# Fitting an antibody Fv to a mixed polar and nonpolar site on a YopX domain

The site on this YopX protein domain-containing protein is largely loop, with prolines, valines and aromatic rings interspersed among charges of both signs. A binder has to cover the nonpolar surface without stranding the polar groups beside it.

Target sequence: MEGFDFFDLAAKESREPETRELPRRILFRGKLKSGEWASGNLNVGSKGICIIRPGKNVVGKYGRVNPETVGQATGILDKRARDIFEGDILKIHHKTPLPVGLAVVKYDKKRSAFRAFPVDRPWYACQIAYPDEIVGNIYDDPDLLKQGEDTQK

Starting Fv: VH: QVQLVQSGAEVKKPGASVKVSCKASGYTFTGYYIHWVRQAPGQGLEWIGYINPKKGAAYYNQKFKNRVTMTRDTSTSTAYMELSRLRSEDTAVYYCARYVMNGLKLLYYFDIWGQGTTLTVSS VL: DIQMTQSPSSLSASVGDRVTITCKASQSVSFYGANLLNWYQQKPGKAPKLLIYAASKLQSGVPSRFSGSGSGTDFTLTISPVQAEDFATYYCQQVGGDPFTFGAGTKLELK

Everything said here about structure and binding comes from computational prediction, not measurement. Binder residues are marked HC (heavy chain) or LC (light chain), and unmarked residues are the target's. Numbering is sequential along each chain, and each step modifies the parent, the best design so far.

## Step 1: HC L106W/LC L36W

The HC L106W/LC L36W variant is predicted to perform on par with the parent. HC Trp106 rests on Pro122 as the leucine did, and LC Trp36 reaches the same proline more fully. However, LC Phe31 leaves Trp123, and HC Tyr99 loses its hydrogen bond to the Asp120 backbone. Gains and losses may cancel, and neither change is kept.

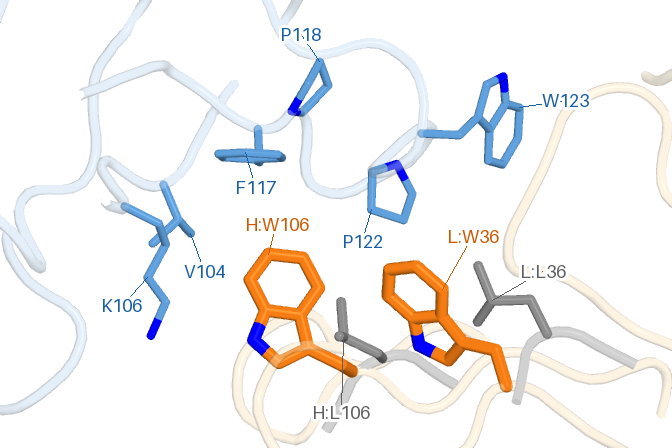
HC L106W/LC L36W near Pro122 and Trp123, with old side chains gray, new ones orange and target residues blue. Each close-up shows one of several predicted models, with close polar atoms joined by dashes; the text counts only contacts that most of the models share.

## Step 2: HC Y33P/Y108H

Built from the same parent, HC Y33P/Y108H is computed to be the far weaker binder. In the parent, HC Tyr33 hydrogen-bonds to Asp120, while HC Tyr108 bonds to the Val119 backbone and lies against Asp120 and Pro122. The variant cannot be placed reliably, so its contacts are unknown and blame cannot be divided between the changes. Both are dropped.

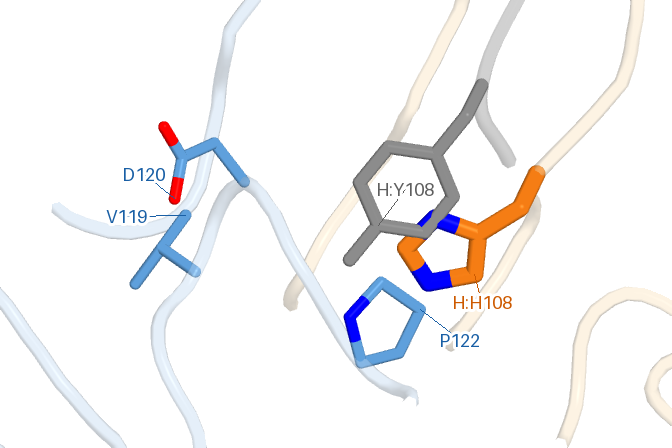
HC Y108H with Val119, Asp120 and Pro122.

## Step 3: LC Y32E

LC Y32E is predicted to stabilize binding. This CDR-L1 position trades a ring contact with Phe117 for a salt bridge to Lys106, on a target strand, and the charge pairing probably explains the gain. Elsewhere, HC Tyr50 takes over from HC Tyr33 in hydrogen-bonding to Asp120. The glutamate is carried forward.

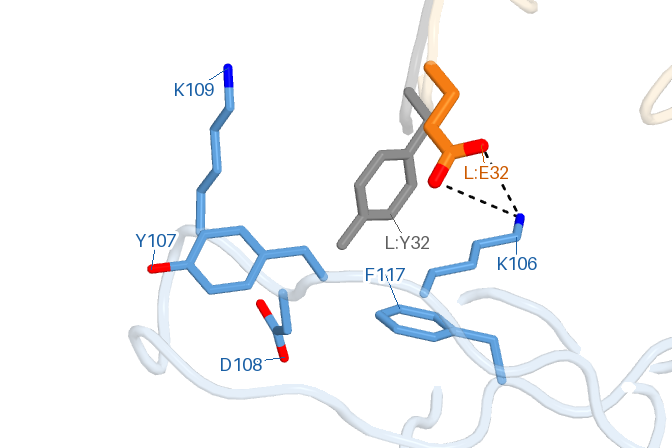
LC Y32E with Lys106, Lys109 and Phe117.

## Step 4: HC N102Y

If HC N102Y is introduced, the expected result is severe impairment. HC Asn102, in CDR-H3, sits against Lys146 and hydrogen-bonds to Glu149. A bulky ring may fit this polar spot poorly, but there is no trustworthy model of the variant complex to confirm it. The asparagine stays.

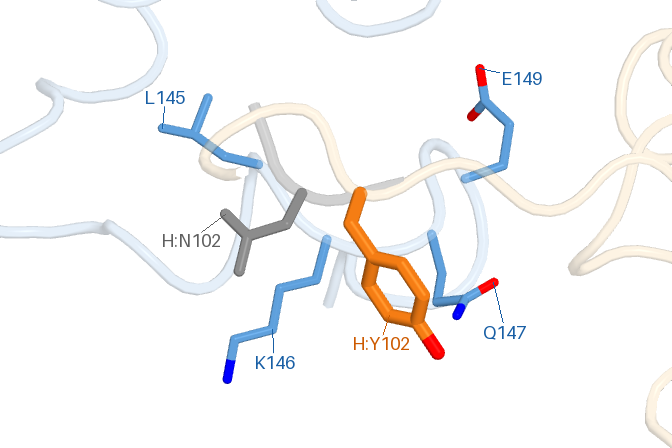
HC N102Y with Lys146, Gln147 and Glu149.

## Step 5: HC Y108W

Once HC Y108W is introduced, the Fv becomes a weaker binder in the prediction. Tryptophan preserves the bond from CDR-H3 to the Val119 backbone and the Pro122 contact, but leans on Arg121 instead of Asp120. The Fv shifts, and HC Tyr50 loses Val100 and Asp120. The larger ring seems to require a less favorable seating, so tyrosine remains.

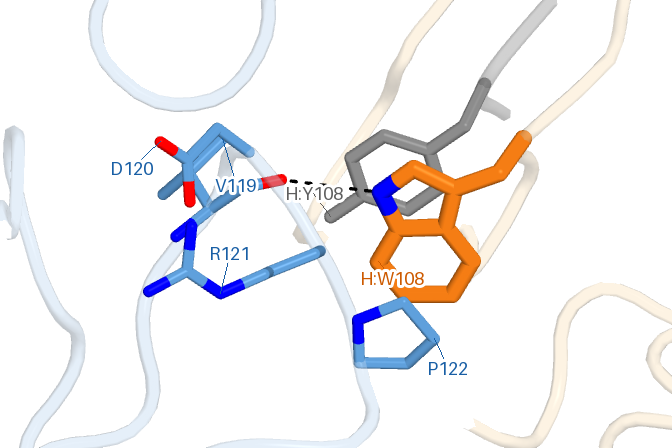
HC Y108W beside the loop from Val119 to Pro122.

## Step 6: LC G97S

The LC G97S variant is predicted to perform worse than the parent. Serine, like glycine, only grazes Trp123 from CDR-L3. HC Tyr50 loses Val100 and Asp120, while HC Tyr33 regains its Asp120 bond and LC Asp98 pairs with Arg121. These exchanges do not clearly explain the decline, and the change is discarded.

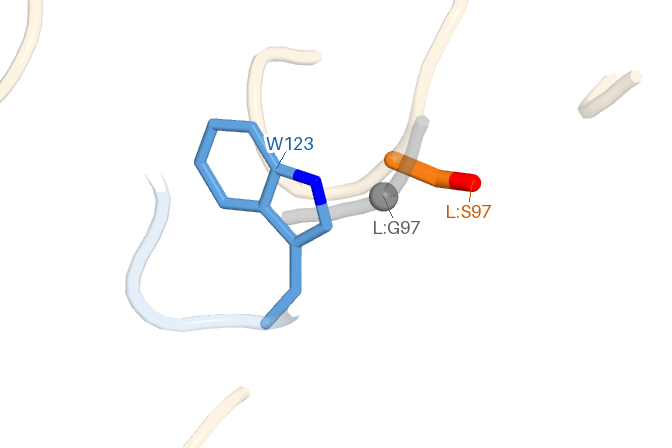
LC G97S with Trp123.

## Step 7: LC E32Q/G97V

LC E32Q/G97V is modelled as neither stronger nor weaker than the parent. LC Gln32 gives up the salt bridge but hydrogen-bonds to Lys106 and the Pro122 backbone and touches Phe117, while LC Val97 settles against Trp123. The new contacts may offset the lost charge pair, though the two effects cannot be separated. The parent stands.

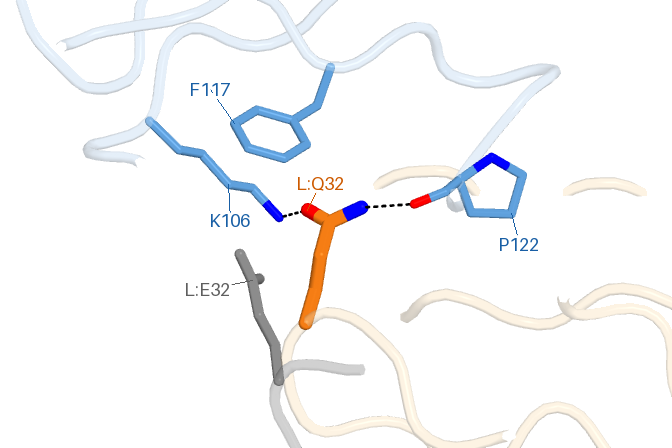
LC E32Q with Lys106, Phe117 and Pro122.

## Step 8: HC Y33I/N102R

HC Y33I/N102R is computed to be strongly destabilizing for binding. It removes a CDR-H1 ring lying against Val100, Asp120 and Gln147, along with the amide bonded to Glu149. Arginine might also be repelled by Lys146, but without a dependable pose this is conjecture. Neither change is retained.

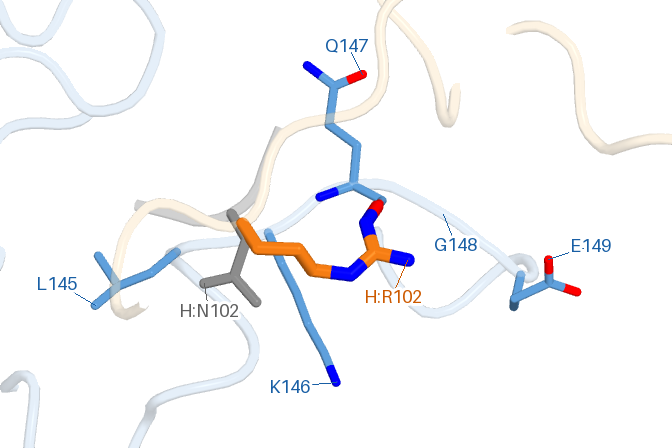
HC N102R with the stretch from Leu145 to Glu149.

## Step 9: HC M101F

With HC M101F, binding is expected to improve. Methionine at this CDR-H3 position touches Asp120 and Gln147 and makes a main-chain hydrogen bond with the latter. Phenylalanine keeps all this, adds Val119 and Lys146, and bonds further to Gln147 through its backbone as the Fv resettles. The ring plausibly fills the space between the two target loops better, and it joins the parent.

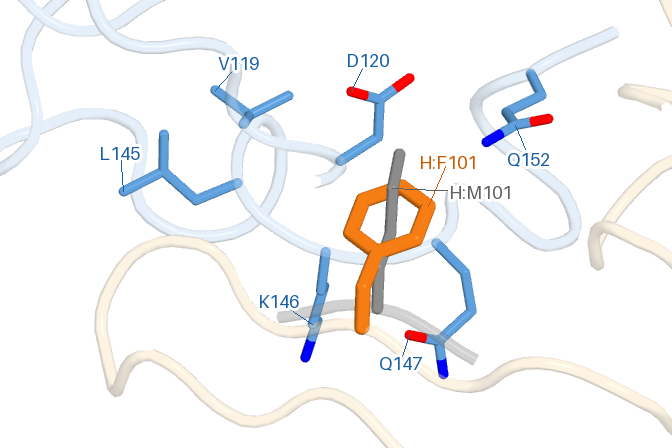
HC M101F with Val119, Asp120, Lys146 and Gln147.

## Step 10: HC Y33I

HC Y33I on its own gives a weaker predicted binder. Isoleucine still touches Asp120, and its backbone bonds to Gln147, but it has no hydroxyl to offer the Asp120 carboxylate. HC Phe101 also loses its added bond to Gln147. These polar losses probably outweigh the contacts gained nearby, and tyrosine is kept.

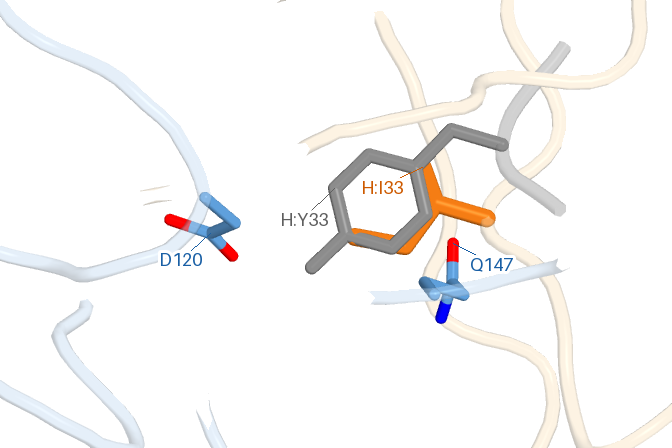
HC Y33I with Asp120 and Gln147.

## Step 11: HC Y108H

The single HC Y108H variant is predicted to perform worse than the parent. Histidine holds on to Arg121 and Pro122 but loses Asp120, and the Fv moves. Tryptophan loses the same contact, which suggests that tyrosine's shape suits this loop better than a larger or smaller ring. The parent is unchanged.

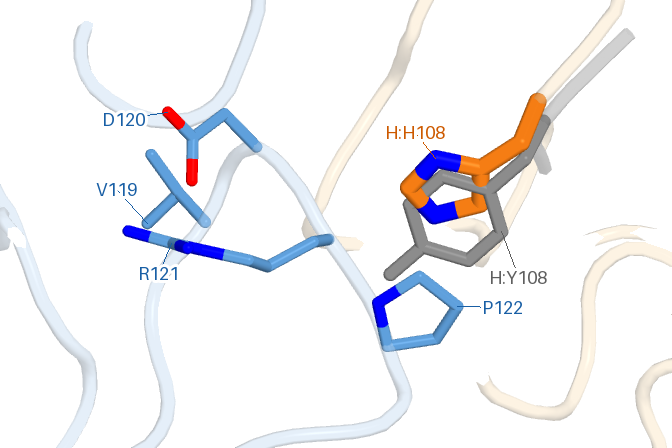
HC Y108H with Asp120, Arg121 and Pro122.

## Step 12: HC Y32F/G103F

HC Y32F/G103F is computed to be a stronger binder than its parent. HC Gly103 offers only a main-chain hydrogen bond to Leu145. Phenylalanine retains it and spreads over Val104, Lys106, Phe117, Pro118, Val119, Pro122 and Leu145. In CDR-H1, HC Phe32 adds Gly148 to the existing Gln147 contact, and the pose adjusts. Covering the largely nonpolar patch is the likeliest explanation, but neither change is tested alone. Both go forward.

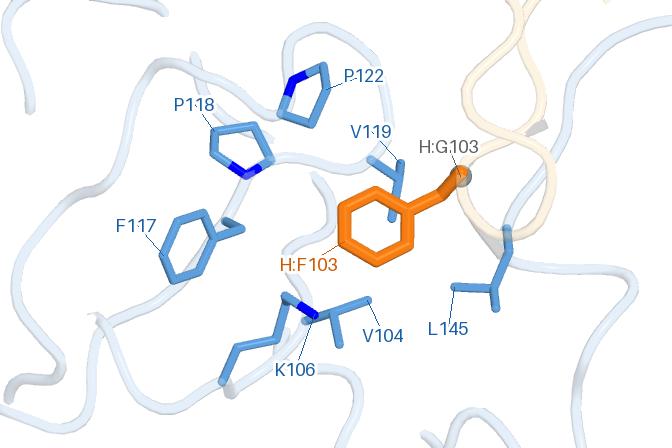
HC G103F with Val104, Phe117, Pro118, Val119, Pro122 and Leu145.

## Step 13: HC V100N

HC V100N is predicted to be neutral for binding. The valine merely brushes Gln147 and Glu149, and the asparagine is similarly peripheral to Gln147 and Asp150. This CDR-H3 side chain apparently contributes little to the interface, and valine stays.

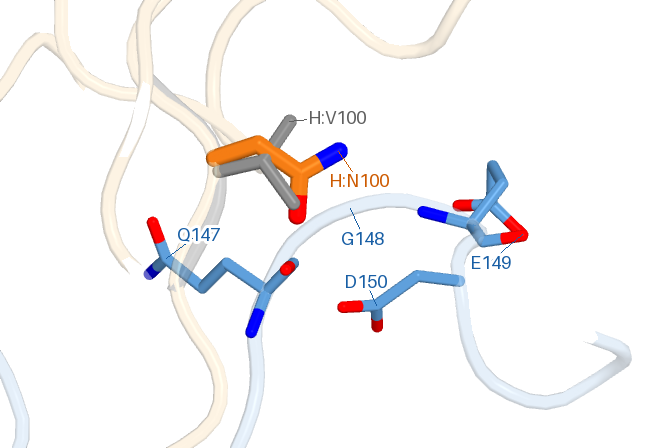
HC V100N with Gln147, Glu149 and Asp150.

## Step 14: HC K55Y

If HC K55Y is introduced, the modelled binding improves. The CDR-H2 lysine sits close to Lys91, a like charge, whereas tyrosine lies against both Lys91 and Val100. Relief of repulsion and added packing probably both help. The change is kept.

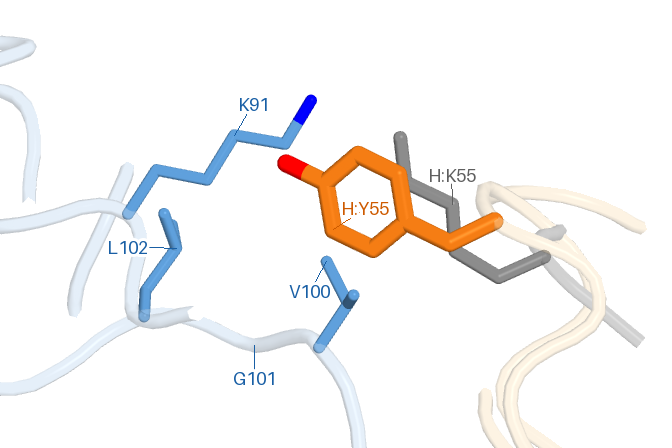
HC K55Y with Lys91 and Val100.

## Step 15: HC N102Y/LC G97S

Once HC N102Y/LC G97S is introduced, the Fv is predicted to bind more weakly. Little differs locally, since HC Tyr102 still meets Lys146 and LC Ser97 scarcely reaches Trp123. Elsewhere, new contacts with Trp123 come with losses at Asp120, Pro122 and Tyr124. Each change is also unfavorable alone in an earlier parent, though the contacts do not explain why the pair costs less than HC N102Y does there. Both are dropped.

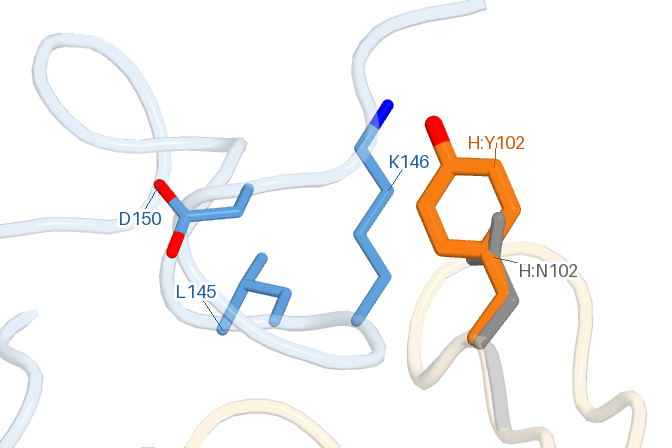
HC N102Y with Leu145, Lys146 and Asp150.

## The resulting design

The best of the series is the step 14 design, combining HC Y32F/K55Y/M101F/G103F with LC Y32E. It is predicted to bind far better than the start, and its interface is modelled with confidence.

Final Fv: VH: QVQLVQSGAEVKKPGASVKVSCKASGYTFTGFYIHWVRQAPGQGLEWIGYINPKYGAAYYNQKFKNRVTMTRDTSTSTAYMELSRLRSEDTAVYYCARYVFNFLKLLYYFDIWGQGTTLTVSS VL: DIQMTQSPSSLSASVGDRVTITCKASQSVSFEGANLLNWYQQKPGKAPKLLIYAASKLQSGVPSRFSGSGSGTDFTLTISPVQAEDFATYYCQQVGGDPFTFGAGTKLELK

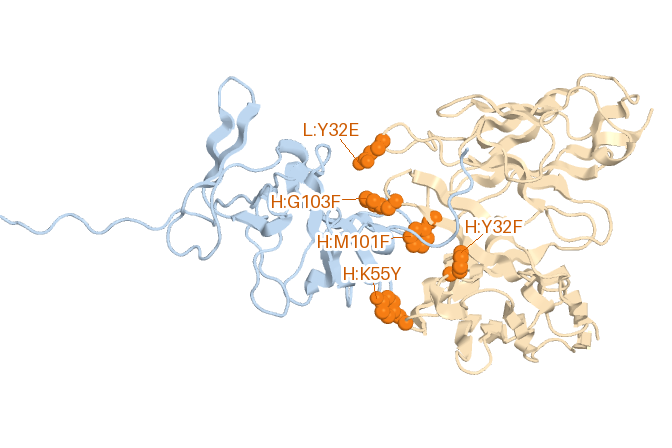
The final complex, with the target pale blue, the binder pale orange and side chains that differ from the start as orange spheres.

## What this target wants

The predictions favor a CDR-H3 that spans the Val119 to Pro122 loop and the Leu145 to Gln147 segment. Phenylalanines at HC 101 and HC 103 combine packing with main-chain hydrogen bonds, although the latter is tested only alongside HC Phe32. Around Asp120, tyrosine is preferred at HC 33 and HC 108, where it supplies both a ring and a hydrogen-bond donor.

The target's lysines call for compatible neighbors: tyrosine rather than lysine at HC 55 beside Lys91, and glutamate at LC 32 opposite Lys106, where glutamine paired with LC Val97 does about as well.

Extra bulk is not a general remedy, as paired tryptophans at HC 106 and LC 36 bring no predicted gain. The models favor keeping asparagine at HC 102 and avoiding tyrosine there, isoleucine at HC 33, histidine or tryptophan at HC 108, and serine at LC 97.